# Mutational analysis of a minibinder against a DUF2505 protein

The binder covered a largely hydrophobic surface of helices and loops, edged by basic residues, on a DUF2505 domain-containing protein from Gammaproteobacteria.

Target sequence: MSTTVEASHEYEHPIEKVIEVFRDPDFYLDKFEGVGARKVEVLSSSDEDGVFTIETQREVPLEVPSALKAFLGAWTTVLQNEEWVEGEDGEYLNALEINSEGLPAVITGSMTLTPTDEGCVNEVVMEIDCAIPLIGRKLERFVADSTEEQLEAEYEFIQEYLDGL

Starting binder, 68 residues: NKFTKEERERIRRMDERFERKQRIYLEAEERREEEGEVDEEEVEELGEEYIAALFEMVFYVLKVLKNQ

Predicted starting complex, target first:
């Protein structure tokens, strides 16, 4: 059983412009640094046979009380794998997995980028799974709240990024 | 993974403490949203307290599992 986070991110830009950005490895470096990560690296990427894949690593600040930072560190390492493929009706589909070295949580997600009359919309679903007996749901809720904040920060960044092209 | 009776009891007590602190924080947060006249530092401290209680419990459980 897991905890779900959902978001709907509208862009006033043509879908082809947006997906071209999402298939550019440099965008991931800019995005993660722009929303507060450090030591952002693209570990691998490919764009072959209609499938874009990317693997990144970064350090993110922990949003926990200062007393916990002495124990956990102020930063945790995150590994993220994503892929984008073209769907059947002009949409694009994403699958992702996020693993944190500092927390026993796995985040999996999917996105559907769909054209609209005014541009496109990216519908995001994230599932947070903390496989700790007895108390995993409580940690899942904490991680879910942080994930919601991160998704909104990324949405704001992406809107500005697209506007500056 | 099997917890001893003592370990389960300690986890239960930590969970009760966490839930109490979380309830106190959520009630303070609700008052902030409804009334507008709240001590922001107090609400922030309450938030820090319940999150600390959460992680104390998480780390205890992980420690027990590591030792099995």
């Amino acid at each position: 059983m897991s905890t779900t986070v959902e978001a709907s991110h509208e862009y006033e830009h043509p879908i082809e412009k947006v997906i071209e950005v999402f298939r550019d490895p440099d965008f991931y470096l800019d995005k993660f640094e722009g929303v507060g990560a450090r030591k952002v690296e693209v570990l691998s990427s490919s764009d072959e046979d209609g499938v874009f894949t990317i693997e990144t690593q970064r350090e993110v600040p922990l949003e926990v009380p200062s007393a916990l930072k002495a124990f956990l560190g102020a930063w945790t390492t995150v590994l993220q794998n994503e892929e984008w493929v073209e769907g059947e009706d002009g949409e694009y589909l994403n699958a992702l997995e996020i693993n944190s070295e500092g927390l026993p949580a796995v985040i999996t997600g999917s996105m559907t980028l769909t054209p609209t009359d005014e541009g496109c919309v990216n519908e995001v679903v994230m599932e947070i799974d903390c496989a700790i007996p007895l108390i995993g749901r409580k940690l899942e809720r904490f991680v879910a709240d942080s994930t919601e904040e991160q998704l909104e920060a990324e949405y704001e960044f992406i809107q500005e990024y697209l506007d500056g092209l | 993974n099997k917890f001893t009776k003592e370990e389960r009891e300690r986890i239960r007590r930590m969970d009760e403490r966490f839930e109490r602190k979380q309830r106190i924080y959520l009630e303070a947060e609700e008052r902030r949203e409804e009334e507008g006249e709240v001590d922001e530092e107090e609400v922030e401290e309450l938030g820090e307290e319940y999150i600390a209680a959460l992680f104390e419990m998480v780390f205890y459980v992980l420690k027990v599992l590591k030792n099995q």

Binder helix 2 lay across the target's helical L68, L72, L139 and F142, between loops bearing P65 and I132–I135. Helix 1 faced target L134 and K138. All structures and binding effects were computed, not measured. The starting design was the first lead.

## V61Y

Binder V61, in helix 2, contacted target I132 and I135. Predicted affinity with V61Y was lower than for the current lead. Tyrosine added target P133, but binder F3 lost P133 and L134, suggesting that the ring crowded it off this loop.

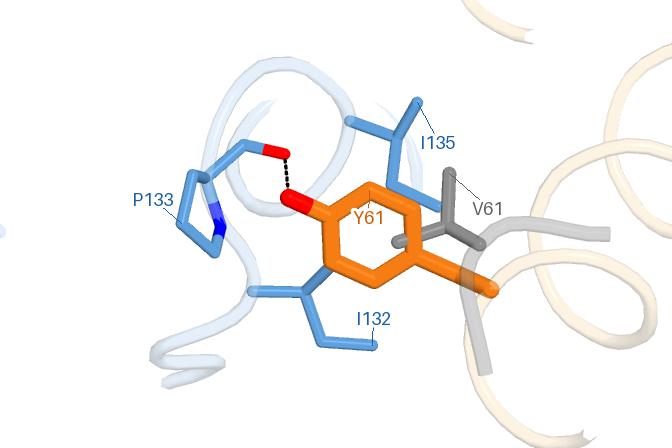
V61Y beside target I132, P133 and I135, with the old side chain gray, the new one orange and target residues blue. Each close-up shows one of several predicted models, with close polar atoms joined by dashes; a bond that most other predictions lack is treated as absent in the text.

## F59L

Binder F59, in helix 2, rested against target L72. With F59L, computed affinity roughly matched the current lead, which was retained. Leucine still reached L72, so an aromatic ring appeared dispensable.

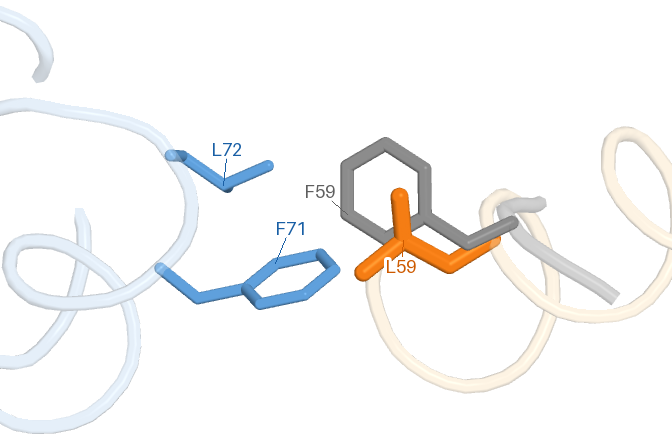
F59L beside target F71 and L72.

## R8K/E19A/F55N/F59V

In binder helix 1, R8 grazed target L134 and E19 paired with K138. In helix 2, F55 contacted target V64, L68, L103, L139 and F142, and F59 met L72. These mutations sharply reduced predicted binding, and the complex could not be modelled reliably. Placing polar asparagine among hydrophobic residues was a plausible, though unisolated, cause.

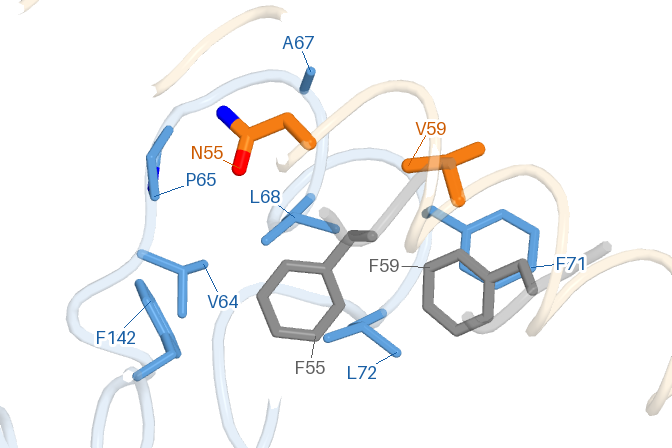
F55N and F59V with target V64, P65, A67, L68, F71, L72 and F142.

## Q22Y/A52I

Binder Q22, in helix 1, had no consistent partner, while A52, in helix 2, brushed target P65 and L68. The pair was predicted to benefit binding and became the current lead. I52 settled against both residues, Y22 grazed target R141, and F55 gained L72. Fuller hydrophobic packing probably helped, although neither mutation was tested alone.

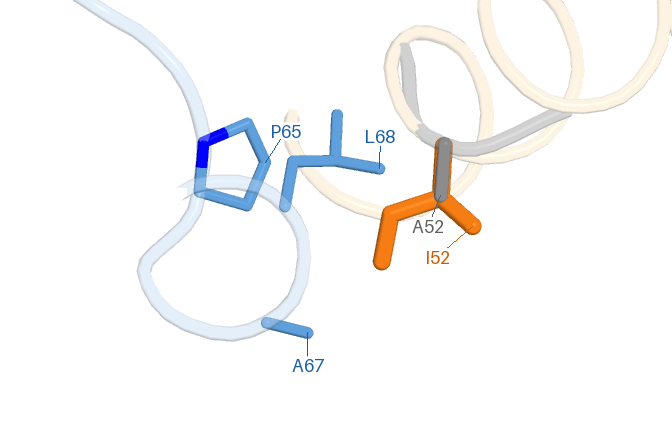
A52I beside target P65, A67 and L68.

## E48Y/F59V

Binder E48, in helix 2, lay against target P65, and F59 against L72. This mutant's predicted affinity was lower than the current lead's. Y48 kept P65, but V59 scarcely reached L72. Valine may have been too short where leucine had sufficed, though Y48 could also have contributed.

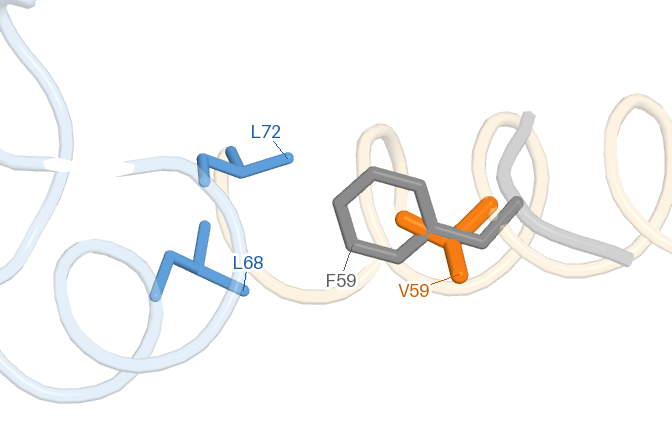
F59V beside target L68 and L72.

## F18Q/E19K/Y22M/V61I

Binder F18 contacted target K138, E19 formed a salt bridge with it, Y22 skimmed R141, and V61 met I132 and I135. Computed affinity fell far below the current lead, with no dependable binding geometry. Charge reversal by E19K beside K138 offered one possible explanation.

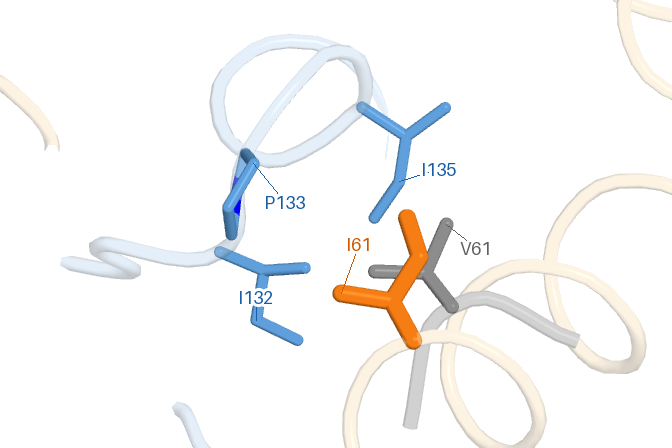
V61I beside target I132, P133 and I135.

## I52T/V61S/L62F/L65F

Binder I52 contacted target P65 and L68. Further along helix 2, V61 met target I132 and I135, L62 met I132, and L65 met P133. The mutations reduced predicted binding. T52 loosened its contacts, S61 lost I132 and F55 lost L139, while F62 added P104 and F65 kept P133. The smaller, polar replacements perhaps cost more than the rings supplied.

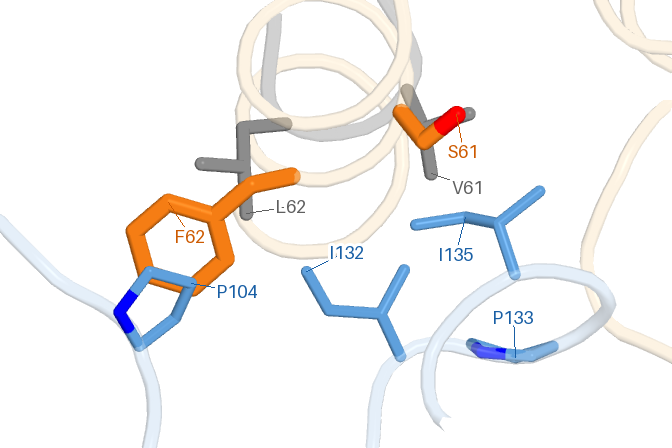
V61S and L62F with target P104, I132, P133 and I135.

## F18V

Binder F18, in helix 1, leaned on target K138. F18V was predicted to favor binding and became the current lead. Valine merely brushed target R141 and F55 lost V64, but binder E19 and M57 gained packing against K138. Removing the ring may have let the lysine settle between them.

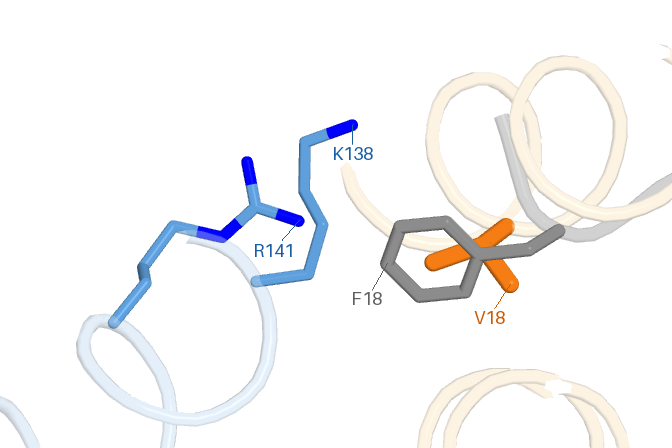
F18V beside target K138 and R141.

## Y50L/M57L/F59I/L62M

In binder helix 2, Y50 grazed target R141 and F142, M57 contacted I135 and K138, F59 met L72, and L62 met I132. Predicted affinity was much lower than for the current lead. I59 added target F71, but L50 disengaged, L57 lost K138, and M62 exchanged I132 for P104. Target R141 also lost its salt bridge to E19 and its contact with Y22, so a weakened basic edge was a possible cause.

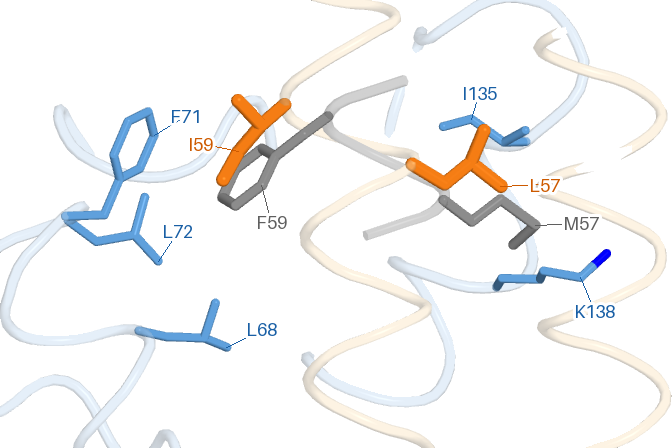
F59I and M57L with target L68, F71, L72, I135 and K138.

## I51M/V58P

In binder helix 2, I51 contacted target V64, P65 and F142, and V58 contacted I135. Computed affinity dropped steeply relative to the current lead, and the binder's placement became uncertain. Proline, which cannot donate a backbone hydrogen bond, probably disrupted the helix, although I51M was not assessed separately.

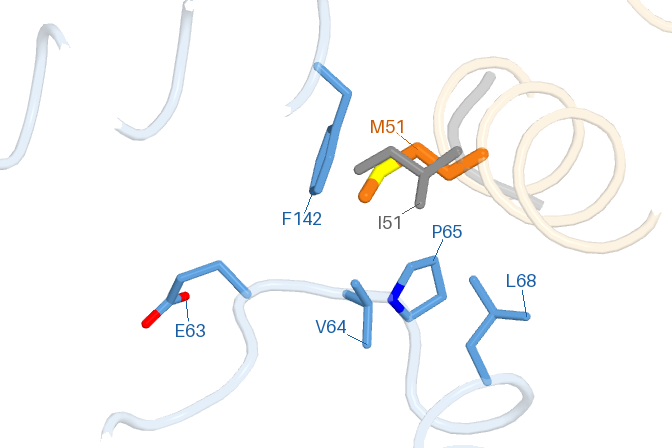
I51M with target E63, V64, P65, L68 and F142.

## R8L/E48D/I51T/L65I

Binder R8 brushed target L134, E48 met P65, I51 met V64, P65 and F142, and binder L65 met P133. The combination boosted predicted binding and became the current lead. Every replacement kept the same partners, and binder N1 gained P133. These nearly unchanged contacts did not explain the improvement.

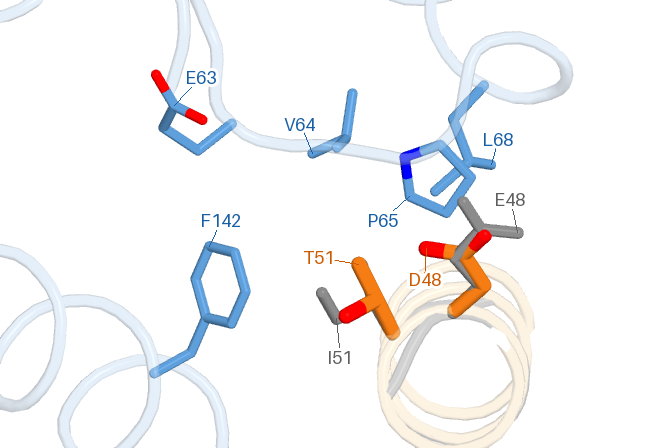
I51T and E48D with target E63, V64, P65, L68 and F142.

## I52F

Binder I52 sat against target P65 and L68. I52F was predicted to be roughly neutral, and the current lead stayed. Phenylalanine kept L68 but lost P65, while binder F55 regained V64, possibly an even exchange.

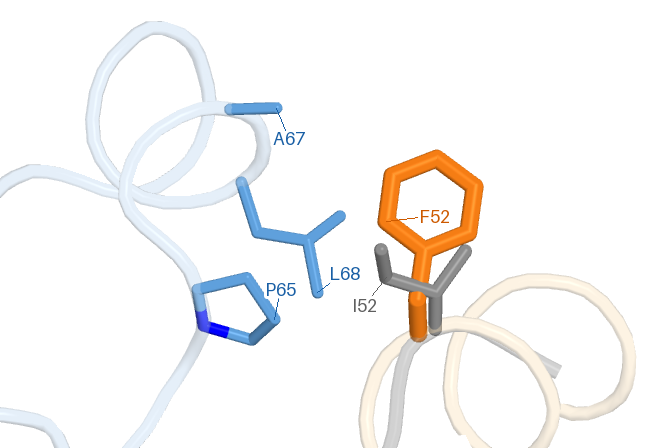
I52F beside target P65, A67 and L68.

## L54M/F55L

In binder helix 2, L54 contacted target K138 and F142, while F55 spanned L68, L72, L103, L139 and F142. This mutant had lower predicted affinity than the current lead. M54 added L139, but L55 reached only V64 and F142. Leucine probably underfilled the space occupied by the ring.

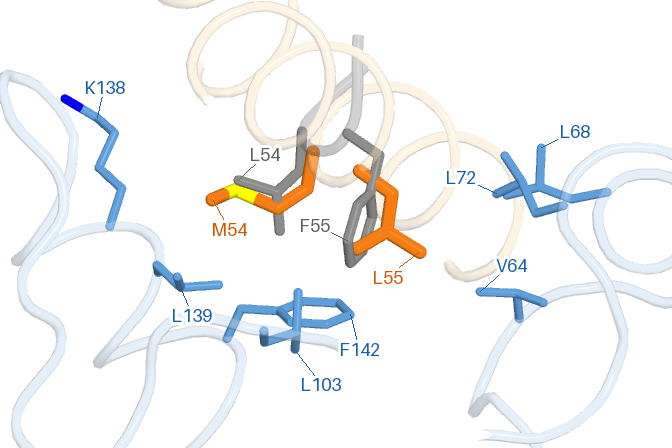
F55L and L54M with target V64, L68, L72, L103, K138, L139 and F142.

## N1S/F3W/D15R/L62I

In the binder's N-terminal loop, N1 contacted target P133, and F3 met P133 and L134. Binder D15, in helix 1, paired with K138, and L62 met I132. Computed affinity decreased greatly relative to the current lead. W3 kept its partners, but S1 and I62 disengaged, and R15 lay against target I135. Replacing a salt bridge with like charges probably contributed.

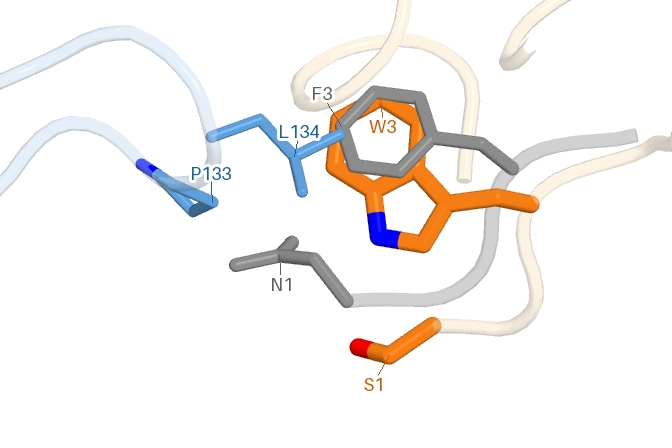
F3W and N1S beside target P133 and L134.

## Y22N/V61I/L62Q/I65L

Binder Y22 rested on target R141, V61 on I135, L62 on I132, and I65 on P133. The mutations strongly reduced predicted binding. The helix 2 replacements kept their partners, with I61 adding I132, but N22 disengaged and E19 lost its salt bridge to R141. That loosening, or polar glutamine against hydrophobic I132, may have been responsible.

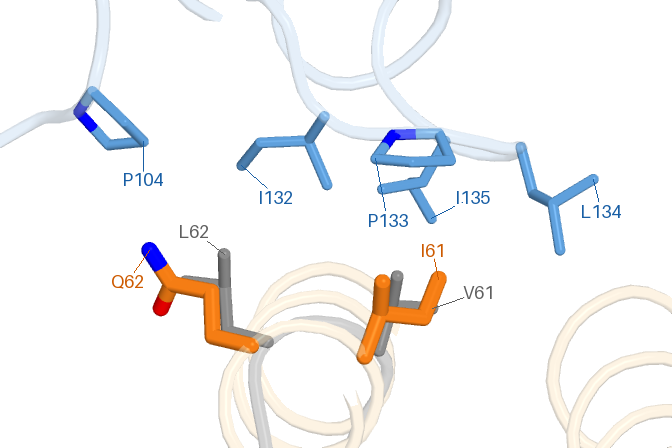
V61I and L62Q with target P104, I132, P133, L134 and I135.

## D15R/Y22F/L54D/F55Y

Binder D15 paired with target K138, Y22 contacted R141, L54 met K138 and F142, and F55 filled the hydrophobic center. The set was predicted to be highly detrimental, and no trustworthy complex emerged. Burying a carboxylate and a hydroxyl was plausibly costly, as was reversing the charge facing K138.

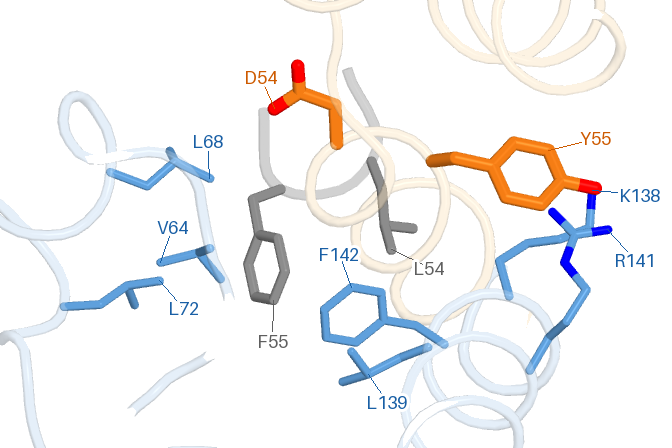
F55Y and L54D, laid onto the earlier design's pose, with target V64, L68, L72, K138, L139, R141 and F142.

## D48M/T51W/I52S/L62I

Binder D48, T51 and I52 surrounded target P65, with T51 also meeting V64 and F142, and I52 meeting L68. Binder L62 contacted I132. Predicted affinity was far below the current lead's. W51 added target E63 and I62 kept I132, but M48 and S52 made only glancing contacts, and N1 and F3 lost P133. Tryptophan's bulk may have shifted the binder while serine left a gap.

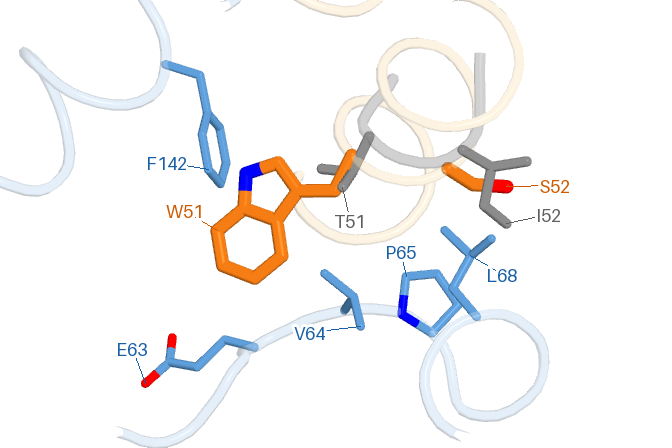
T51W and I52S with target E63, V64, P65, L68 and F142.

## L54A

Binder L54 lay against target K138 and F142. With L54A, computed affinity fell well below the current lead. Alanine reached neither residue, and binder F3 and I65 lost P133. A new hydrogen bond from Y50 to target R141 did not compensate, suggesting that leucine helped seat the whole interface.

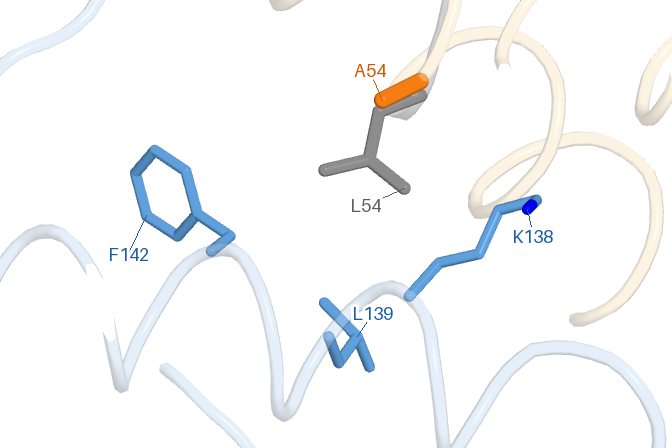
L54A beside target K138, L139 and F142.

## F3L/E19L

Binder F3 covered target P133 and L134, while E19 formed salt bridges with K138 and R141. The pair reduced predicted binding. L3 only skimmed L134, N1 lost P133, and L19 touched K138 without a complementary charge. Either the looser loop or the missing salt bridges could have accounted for the decline.

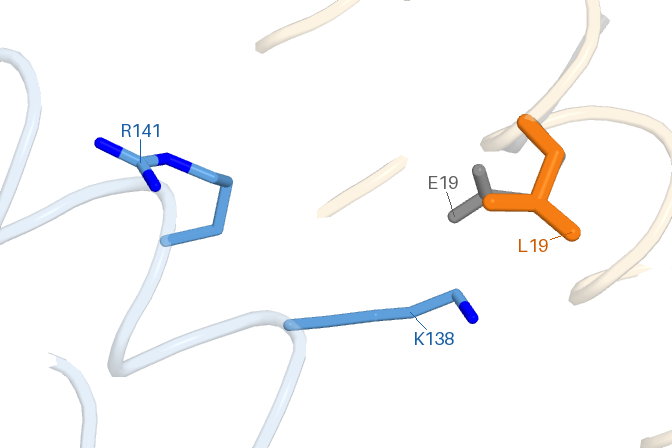
E19L beside target K138 and R141.

## The final design and the target's preferences

The best design combined Q22Y/A52I, F18V and R8L/E48D/I51T/L65I. Its interface was modelled with confidence, and its predicted binding far exceeded that of the starting design.

Final binder: NKFTKEELERIRRMDERVERKYRIYLEAEERREEEGEVDEEEVEELGDEYTIALFEMVFYVLKVIKNQ

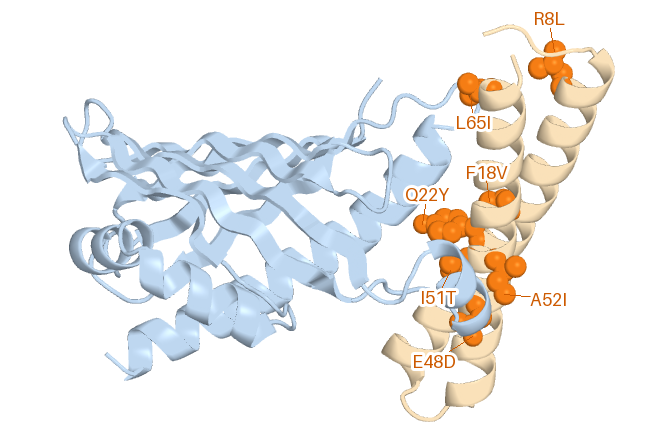
The final complex, with the target pale blue, the binder pale orange and side chains differing from the start as orange spheres.

The predictions favored an intact helix 2 with a hydrophobic center: leucine at binder position 54 against target K138 and F142, and phenylalanine at 55 among L68, L72, L103, L139 and F142. Isoleucine or phenylalanine suited position 52, and phenylalanine or leucine suited 59. Binder F3, M57, V58, V61, L62 and I65 covered the target's I132–I135 loop. At the basic edge, target K138 and R141 appeared best served by acidic D15 and E19, Y22 alongside, and valine rather than phenylalanine at 18.

Single mutants argued against alanine at binder position 54 and tyrosine at 61. Less certainly, because the mutations came in combinations, the predictions disfavored positive charge at 15 or 19, polar residues at 52, 54 or 55, tryptophan at 51, and proline within helix 2.